Researcher: The target is a DUF2489 domain-containing protein: MPYVPAPVIEKLYAFETMSLEQEKIAACEHAKALLNNNSLFIDRVTELSYIGNRIYGQCWETEFHVFGLIASEADHLPLEKVRPLCSKGFLEKSDKEVSELIDFYSQDVENACKAILSKFSNV

The starting nanobody, numbered sequentially, is: ELQLVESGGGLVQAGGSLTVSCAASGRTLRKFLMGWSRQAPGKERELVAGIYGRSYAGYADSVKGRFTISRDNAKNTLYLQMNSLKPEDTAMYYCAADGPSSDSSSGGSYDRYWGQGTQVTVSG

Folding the sequences together gives this model.
Amino acid sequence: MPYVPAPVIEKLYAFETMSLEQEKIAACEHAKALLNNNSLFIDRVTELSYIGNRIYGQCWETEFHVFGLIASEADHLPLEKVRPLCSKGFLEKSDKEVSELIDFYSQDVENACKAILSKFSNV
Amino acid sequence: ELQLVESGGGLVQAGGSLTVSCAASGRTLRKFLMGWSRQAPGKERELVAGIYGRSYAGYADSVKGRFTISRDNAKNTLYLQMNSLKPEDTAMYYCAADGPSSDSSSGGSYDRYWGQGTQVTVSG
């Protein structure tokens, strides 16, 4: 049963328990990973959109903007934890779509990751 | 071409509620990063709320807990439910959408579309 308590919104609950410093460190770790390779691309992009939201209240018009954009476009693609539940045919189609997203957004993602590292990595 | 038309604005007493809507035409909203901004007279534009994917939403601190953004992809419409309204919420409310550029050869570009705005005035 999903919880949406009157005093606490479940998908925002974890945001309120992490410090701003911890969020910035996590953003840098994901940014470094994305600059290194495309492993867990959808998972990292999705999490970066959440981190941007937790830092600024919204990722719109921040260095996290492109991650919110990709997360919206890719809302039908499986995260790593659900891949074992997917058929091989579905995964093959999904992985092709992920590859196309990577190619299309590659420059924007690189720029955003570099902006994140420039802004937060020396804190 | 995507077109966005806001509606539902009006005059409301402090403490009241109002829903503004943003109807989209020309393209489906499903793949867009959507949001609401507002601008009060003499103030800079403020991002109010954004929606990512089907269910994830973010809010400015000034509206958190009072406003709810939602999207109905079947009706191609974005909503902002505003509760516990304050005079400080008085503003022109704009719907915005960012999505992939129609020019796929440019790689990495995305376009922003704006509606014309709908006025919300909170008295009292």

Modeller: All structures and binding effects here are computed predictions, not experimental measurements.

Researcher: Binder Phe32 grazes target Ser72, while binder Tyr52 rests against target Asn53, Cys59 and Gly68. Are Phe32Tyr and Tyr52Leu predicted to strengthen or weaken binding?

Modeller: Neither; predicted binding stays about the same, so the parent sequence stands. Tyr32 remains peripheral, and Leu52 meets target Ser49, Tyr50 and Gly68, apparently an even trade.

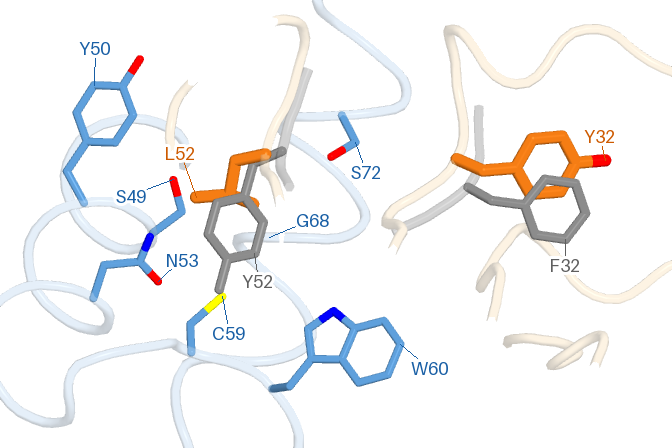
Tyr52Leu and Phe32Tyr near target Gly68 and Ser72, with old side chains gray, new ones orange and target residues blue. These views use one predicted model apiece and draw its polar contacts as dashes; the discussion ignores those that don't recur across predictions.

Researcher: Binder Tyr56 contacts target Phe15, Tyr50 and Asn53; binder Asp98 hydrogen-bonds to target His65. Do Tyr56Asn and Asp98Ser push affinity up or down?

Modeller: Up, by prediction, and both enter the parent sequence. Asn56 retains target Tyr50, while Ser98 keeps the hydrogen bond and adds target Trp60. A neutral hydroxyl may suit those aromatic surroundings better than a charge, though either substitution could be responsible.

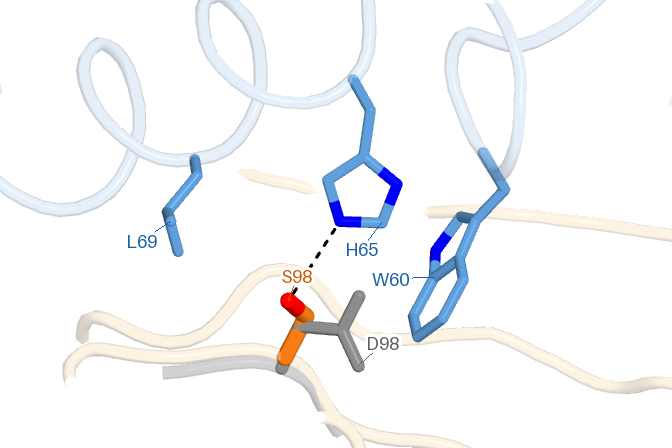
Asp98Ser near target Trp60 and His65.

Researcher: Binder Tyr52 now hydrogen-bonds to target Ser49 and touches Gly68 and Ala71; binder Ser55 has no steady partner. Would Tyr52Ala with Ser55Asp be an upgrade?

Modeller: Yes, a large predicted upgrade, and both carry forward. Ala52 touches only target Gly68, Asp55 stays unengaged, and binder Lys31 and Arg54 gain contacts with target Asp75. Removing the rigid ring may let the loops settle, though neither substitution is isolated.

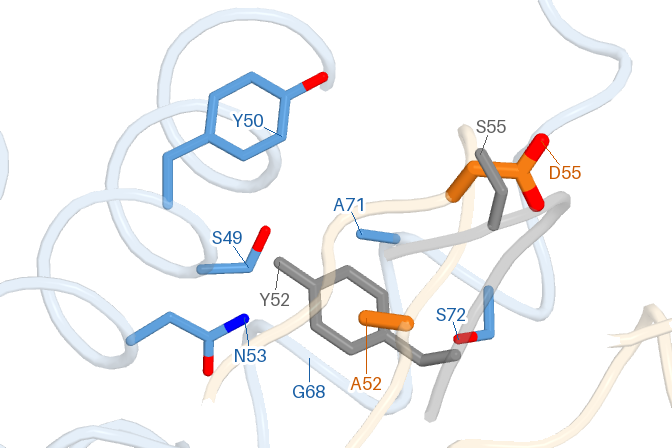
Tyr52Ala and Ser55Asp with target Ser49, Gly68 and Ala71.

Researcher: Binder Gly58 skims target Asn53, Gly57 and Gln58; binder Ser109 contacts target Phe104 and Tyr105 and hydrogen-bonds to Asp108. Do Gly58Tyr and Ser109Gly strengthen or weaken binding?

Modeller: They are predicted to weaken it greatly. Tyr58 meets target Asn53, but Gly109 has only a backbone bond to target Asp108, and binder Met34 loses its bond to target Trp60. Crowding and lost packing may both contribute.

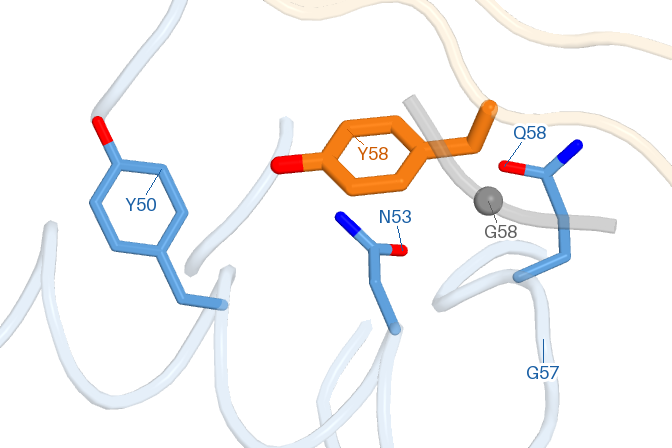
Gly58Tyr near target Asn53, Gly57 and Gln58.

Researcher: Binder Gly53 bonds through its backbone to target Ser72, and binder Gly58 still skims target Asn53. Do Gly53Ser and Gly58Asn move affinity up or down?

Modeller: Far down, in the model. Ser53 keeps the bond and adds target Asp75, and Asn58 gains nothing. Binder Arg54 loses target Leu77 and Leu79, suggesting that added side chains disturb this loop.

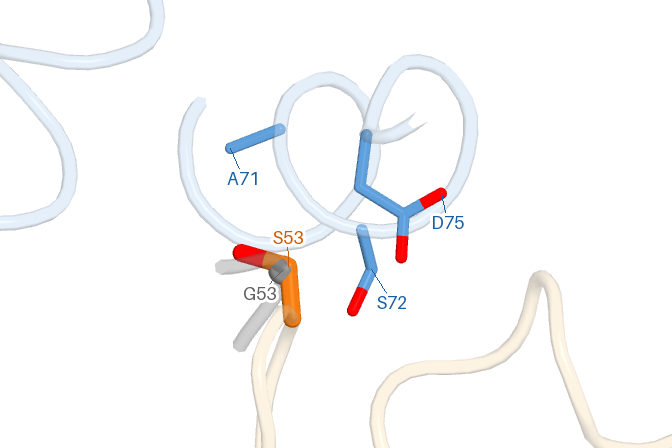
Gly53Ser near target Ser72 and Asp75.

Researcher: Binder Leu33 contacts target Trp60, His65, Gly68 and Leu69, and binder Ala52 touches target Gly68. Would Leu33His with Ala52Gln be an upgrade?

Modeller: No, a predicted wash, and neither is kept. His33 preserves much of the packing and hydrogen-bonds to target Trp60 and His65, while Gln52 bonds to target Asn53. Binder Asn56 loses its bond to target Ser49, perhaps offsetting those gains.

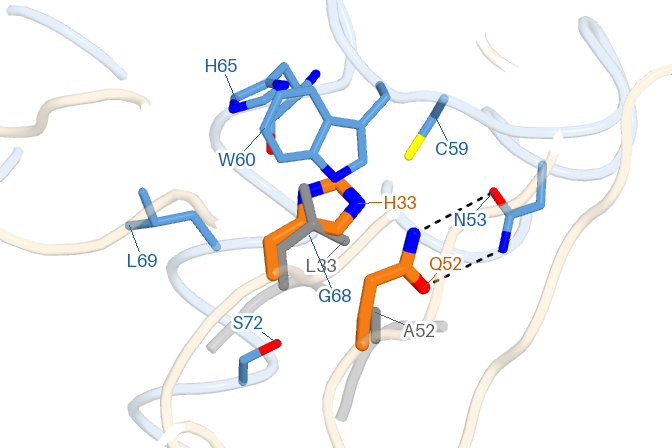
Leu33His and Ala52Gln near target Asn53, Trp60 and His65.

Researcher: Binder Gly53 bonds to target Ser72, and binder Arg112 salt-bridges to target Glu61. Do Gly53Pro and Arg112Phe strengthen or weaken binding?

Modeller: They are predicted to weaken it severely, with no reliable binding pose to read contacts from. Proline lacks a backbone amide hydrogen and restricts loop shape, which might matter.

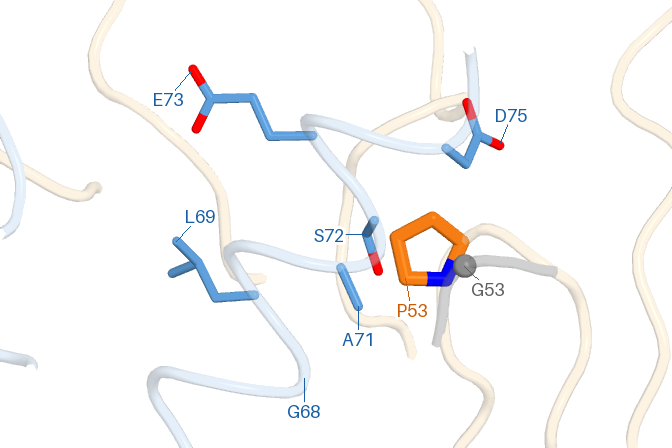
Gly53Pro overlaid on the parent's pose, near target Ser72.

Researcher: Binder Arg54 lies against target Asp75 and Leu79 and bonds to the Leu77 backbone; binder Ala97 grazes target Trp60. Do Arg54Val and Ala97Val raise or lower affinity?

Modeller: Predicted affinity falls sharply. Val54 retains only target Asp75, and Val97 adds nothing. Valine probably cannot replace arginine's reach and hydrogen bonding.

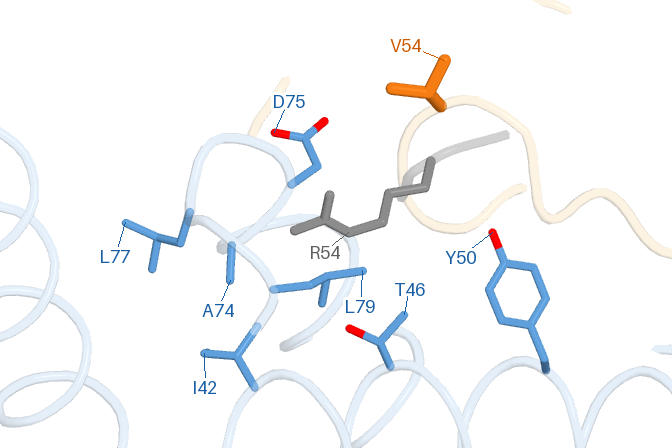
Arg54Val near target Asp75, Leu77 and Leu79.

Researcher: Binder Lys31 hydrogen-bonds to target Glu73 and His76 and salt-bridges to Asp75; binder Arg112 pairs with target Glu61. Would swapping in Lys31Arg and Arg112Thr be an upgrade?

Modeller: Yes, a computed upgrade, and both join the parent sequence. Arg31 lies against target Glu73 and His76, and Thr112 against target Trp60. Both salt bridges disappear, so perhaps they barely repay the cost of shedding water.

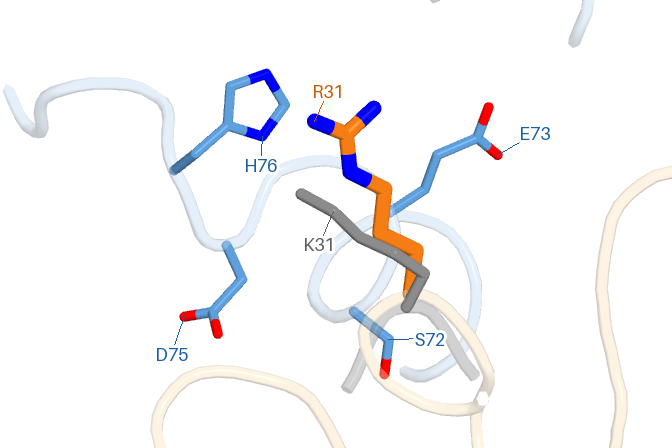
Lys31Arg near target Glu73, Asp75 and His76.

Researcher: Binder Phe32 now bonds through its backbone to target Ser72; binder Asn56 hydrogen-bonds to target Ser49 and Asn53. Do Phe32Ser and Asn56Leu strengthen or weaken binding?

Modeller: Predicted binding is much weaker. Ser32 only brushes target Ser72, and Leu56 contacts target Tyr50 and Asn53 without those hydrogen bonds. Packing seems a poor replacement for them.

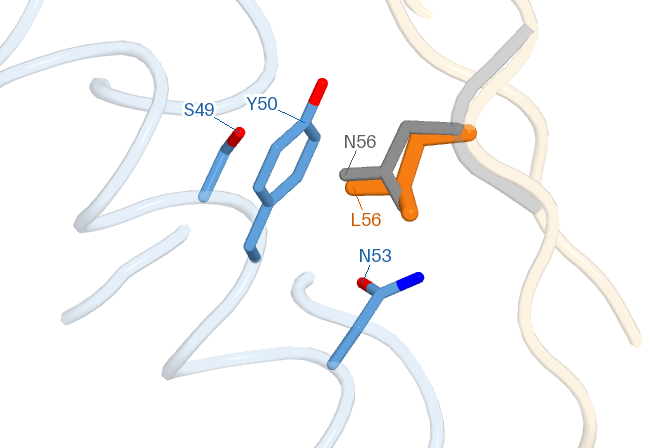
Asn56Leu near target Ser49, Tyr50 and Asn53.

Researcher: Binder Met34 makes a backbone bond to target Trp60, and binder Ala52 touches target Gly68. Do Met34Val and Ala52Asn send affinity up or down?

Modeller: Far down, in the prediction. Both new residues make only glancing contact, and binder Asn56 loses its bond to target Ser49. Branched valine may shift the backbone, while Asn52 finds no polar partner.

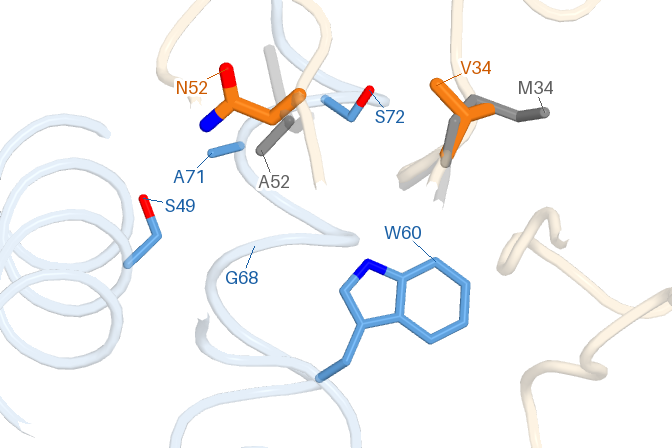
Ala52Asn and Met34Val near target Gly68 and Trp60.

Researcher: Binder Arg31 touches target Glu73 and His76; binder Leu33 nestles among target Cys59, Trp60, His65, Gly68 and Leu69. Is Arg31Tyr with Leu33Val an upgrade?

Modeller: No, a large predicted downgrade. Tyr31 loses target His76, and Val33 loses target Cys59 and His65. Valine is plausibly too short for this hollow.

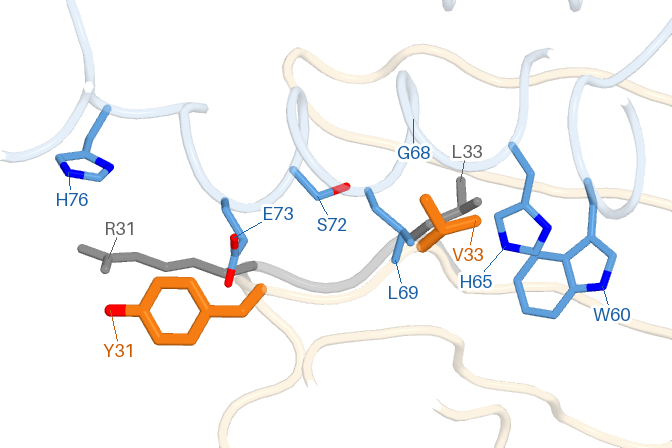
Leu33Val and Arg31Tyr near target Trp60, His65 and Glu73.

Researcher: Binder Met34 and Thr112 both engage target Trp60. Do Met34Phe and Thr112Tyr strengthen or weaken binding?

Modeller: This candidate is expected to bind more weakly. Tyr112 spreads across target Trp60, Glu61 and His65, but Phe34 loses the backbone bond and binder Leu33 loses some packing. The added bulk may unseat this patch.

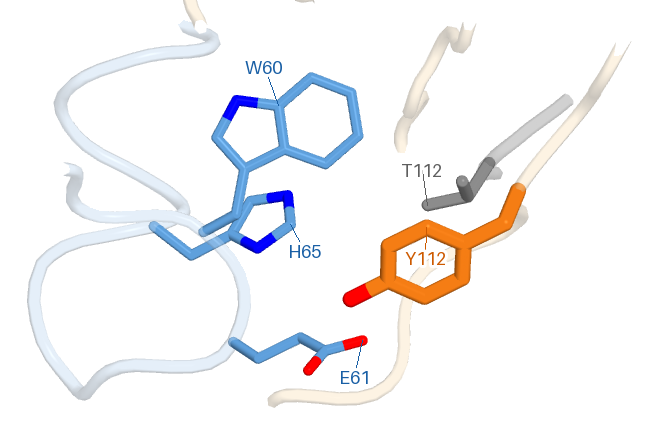
Thr112Tyr near target Trp60, Glu61 and His65.

Researcher: Binder Tyr110 covers target His65, Val66, Leu69 and Asp108, whereas binder Ala97 hardly reaches target Trp60. Do Ala97Leu and Tyr110His push affinity up or down?

Modeller: Down, as modelled. Leu97 stays marginal and His110 keeps only target Leu69, probably because a smaller, more polar ring covers this helical surface poorly.

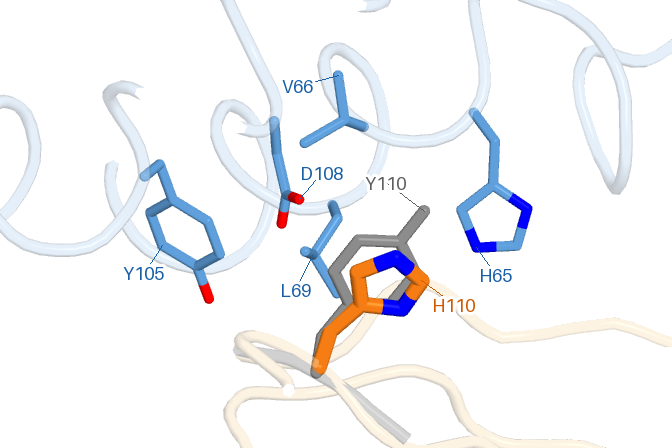
Tyr110His near target His65, Val66 and Leu69.

Researcher: Binder Ser98 and Ser109 hydrogen-bond to target His65 and Asp108, respectively. Would Ser98Gly with Ser109Val be an upgrade?

Modeller: No, a steep predicted downgrade. Both bonds vanish, only faint contacts remain at either position, and the pose shifts. The hydroxyls may help anchor this loop.

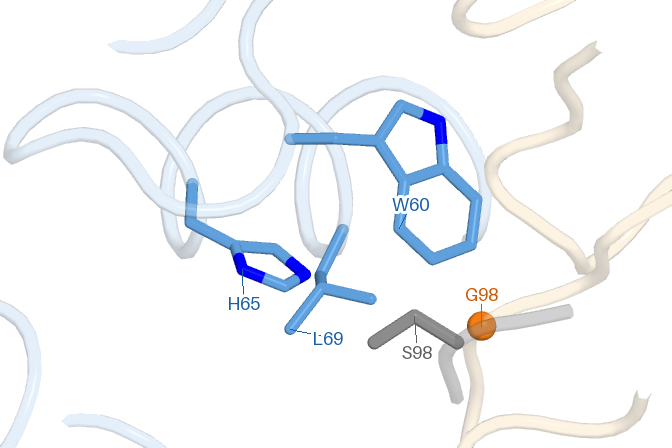
Ser98Gly near target Trp60, His65 and Leu69.

Researcher: Binder Leu33 fills the hollow beside target Trp60; binder Arg54 now bonds to target Ala74, Asp75 and Leu77. Do Leu33Val and Arg54Asn strengthen or weaken binding?

Modeller: Modelled binding weakens greatly. Val33 again loses target Cys59 and His65, and Asn54 merely grazes target Asp75. Both likely lack the necessary length.

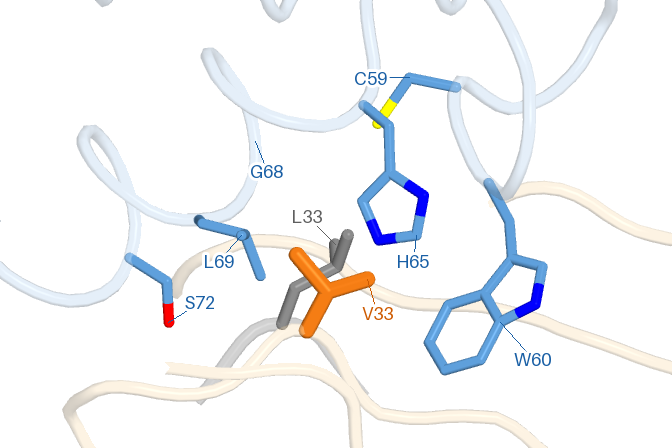
Leu33Val near target Cys59, Trp60 and His65.

Researcher: Binder Arg31 rests on target Glu73 and His76, while binder Ser104 has no lasting contact. Do Arg31Lys and Ser104Arg move affinity up or down?

Modeller: Neither; predicted binding is similar, so the parent sequence stays. Lys31 salt-bridges to target Asp75 and Arg104 to target Glu73, but binder Pro100 and Ser109 lose contacts, possibly cancelling the gains.

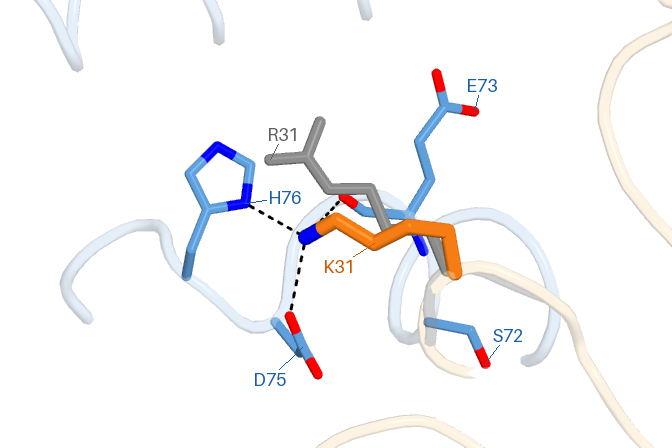
Arg31Lys near target Glu73, Asp75 and His76.

Researcher: Binder Gly58 skims target Asn53, and binder Ser109 engages target Phe104, Tyr105 and Asp108. Would Gly58Tyr with Ser109Ile be an upgrade?

Modeller: No, a large downgrade in the model. Tyr58 meets target Asn53 and Gly57, but Ile109 disengages, and binder Met34 and Tyr59 lose backbone bonds to the target. Larger side chains may pry the surfaces apart.

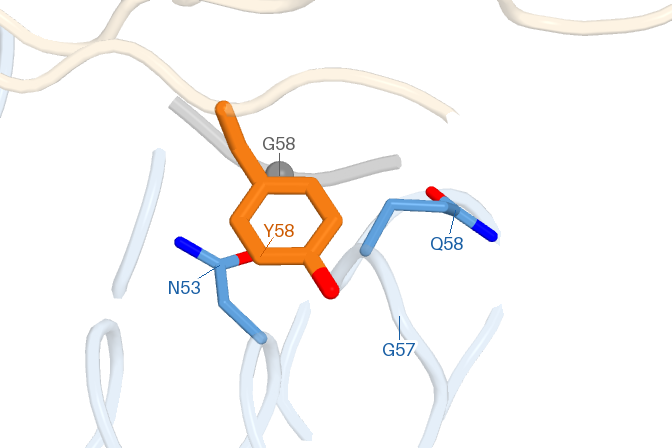
Gly58Tyr near target Asn53, Gly57 and Gln58.

Researcher: Which candidate ranks highest?

Modeller: The one carrying Lys31Arg, Tyr52Ala, Ser55Asp, Tyr56Asn, Asp98Ser and Arg112Thr, which has a confidently modelled interface and far better predicted binding than the start: ELQLVESGGGLVQAGGSLTVSCAASGRTLRRFLMGWSRQAPGKERELVAGIAGRDNAGYADSVKGRFTISRDNAKNTLYLQMNSLKPEDTAMYYCAASGPSSDSSSGGSYDTYWGQGTQVTVSG

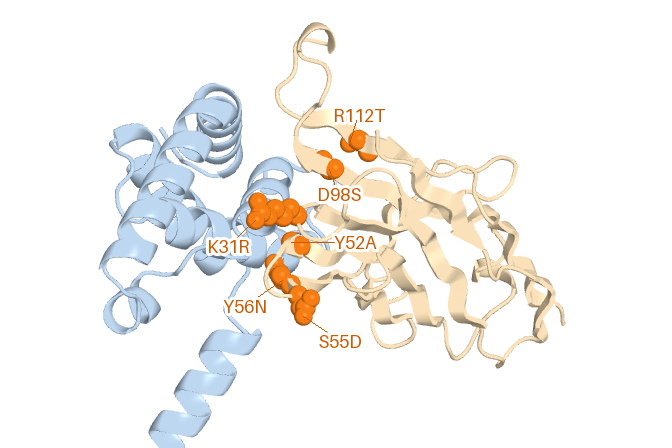
The final complex, with the target pale blue, the binder pale orange and changed side chains as orange spheres.

Researcher: What does this target want from a binder?

Modeller: The predictions favor close packing around target Trp60, His65 and Leu69, supplied by binder Leu33 and Tyr110, with compact Ser98 and Thr112 alongside. Around that patch they favor hydrogen bonds: the binder's long Arg54 reaching the target backbone at Ala74 and Leu77, binder Asn56 meeting target Ser49 and Asn53, and binder Ser109 meeting target Asp108.

They also favor keeping binder Phe32, Met34, Gly53 and Gly58, where backbone fit seems important. Alanine suits binder position 52, although Ala52Gln with Leu33His is comparable. They disfavor shortening binder residues 33, 54 or 110, enlarging those glycines, or removing the hydroxyls of binder Ser98 and Ser109, and extra salt bridges offer no dependable gain. Because the substitutions come in pairs, each single-position preference remains an inference.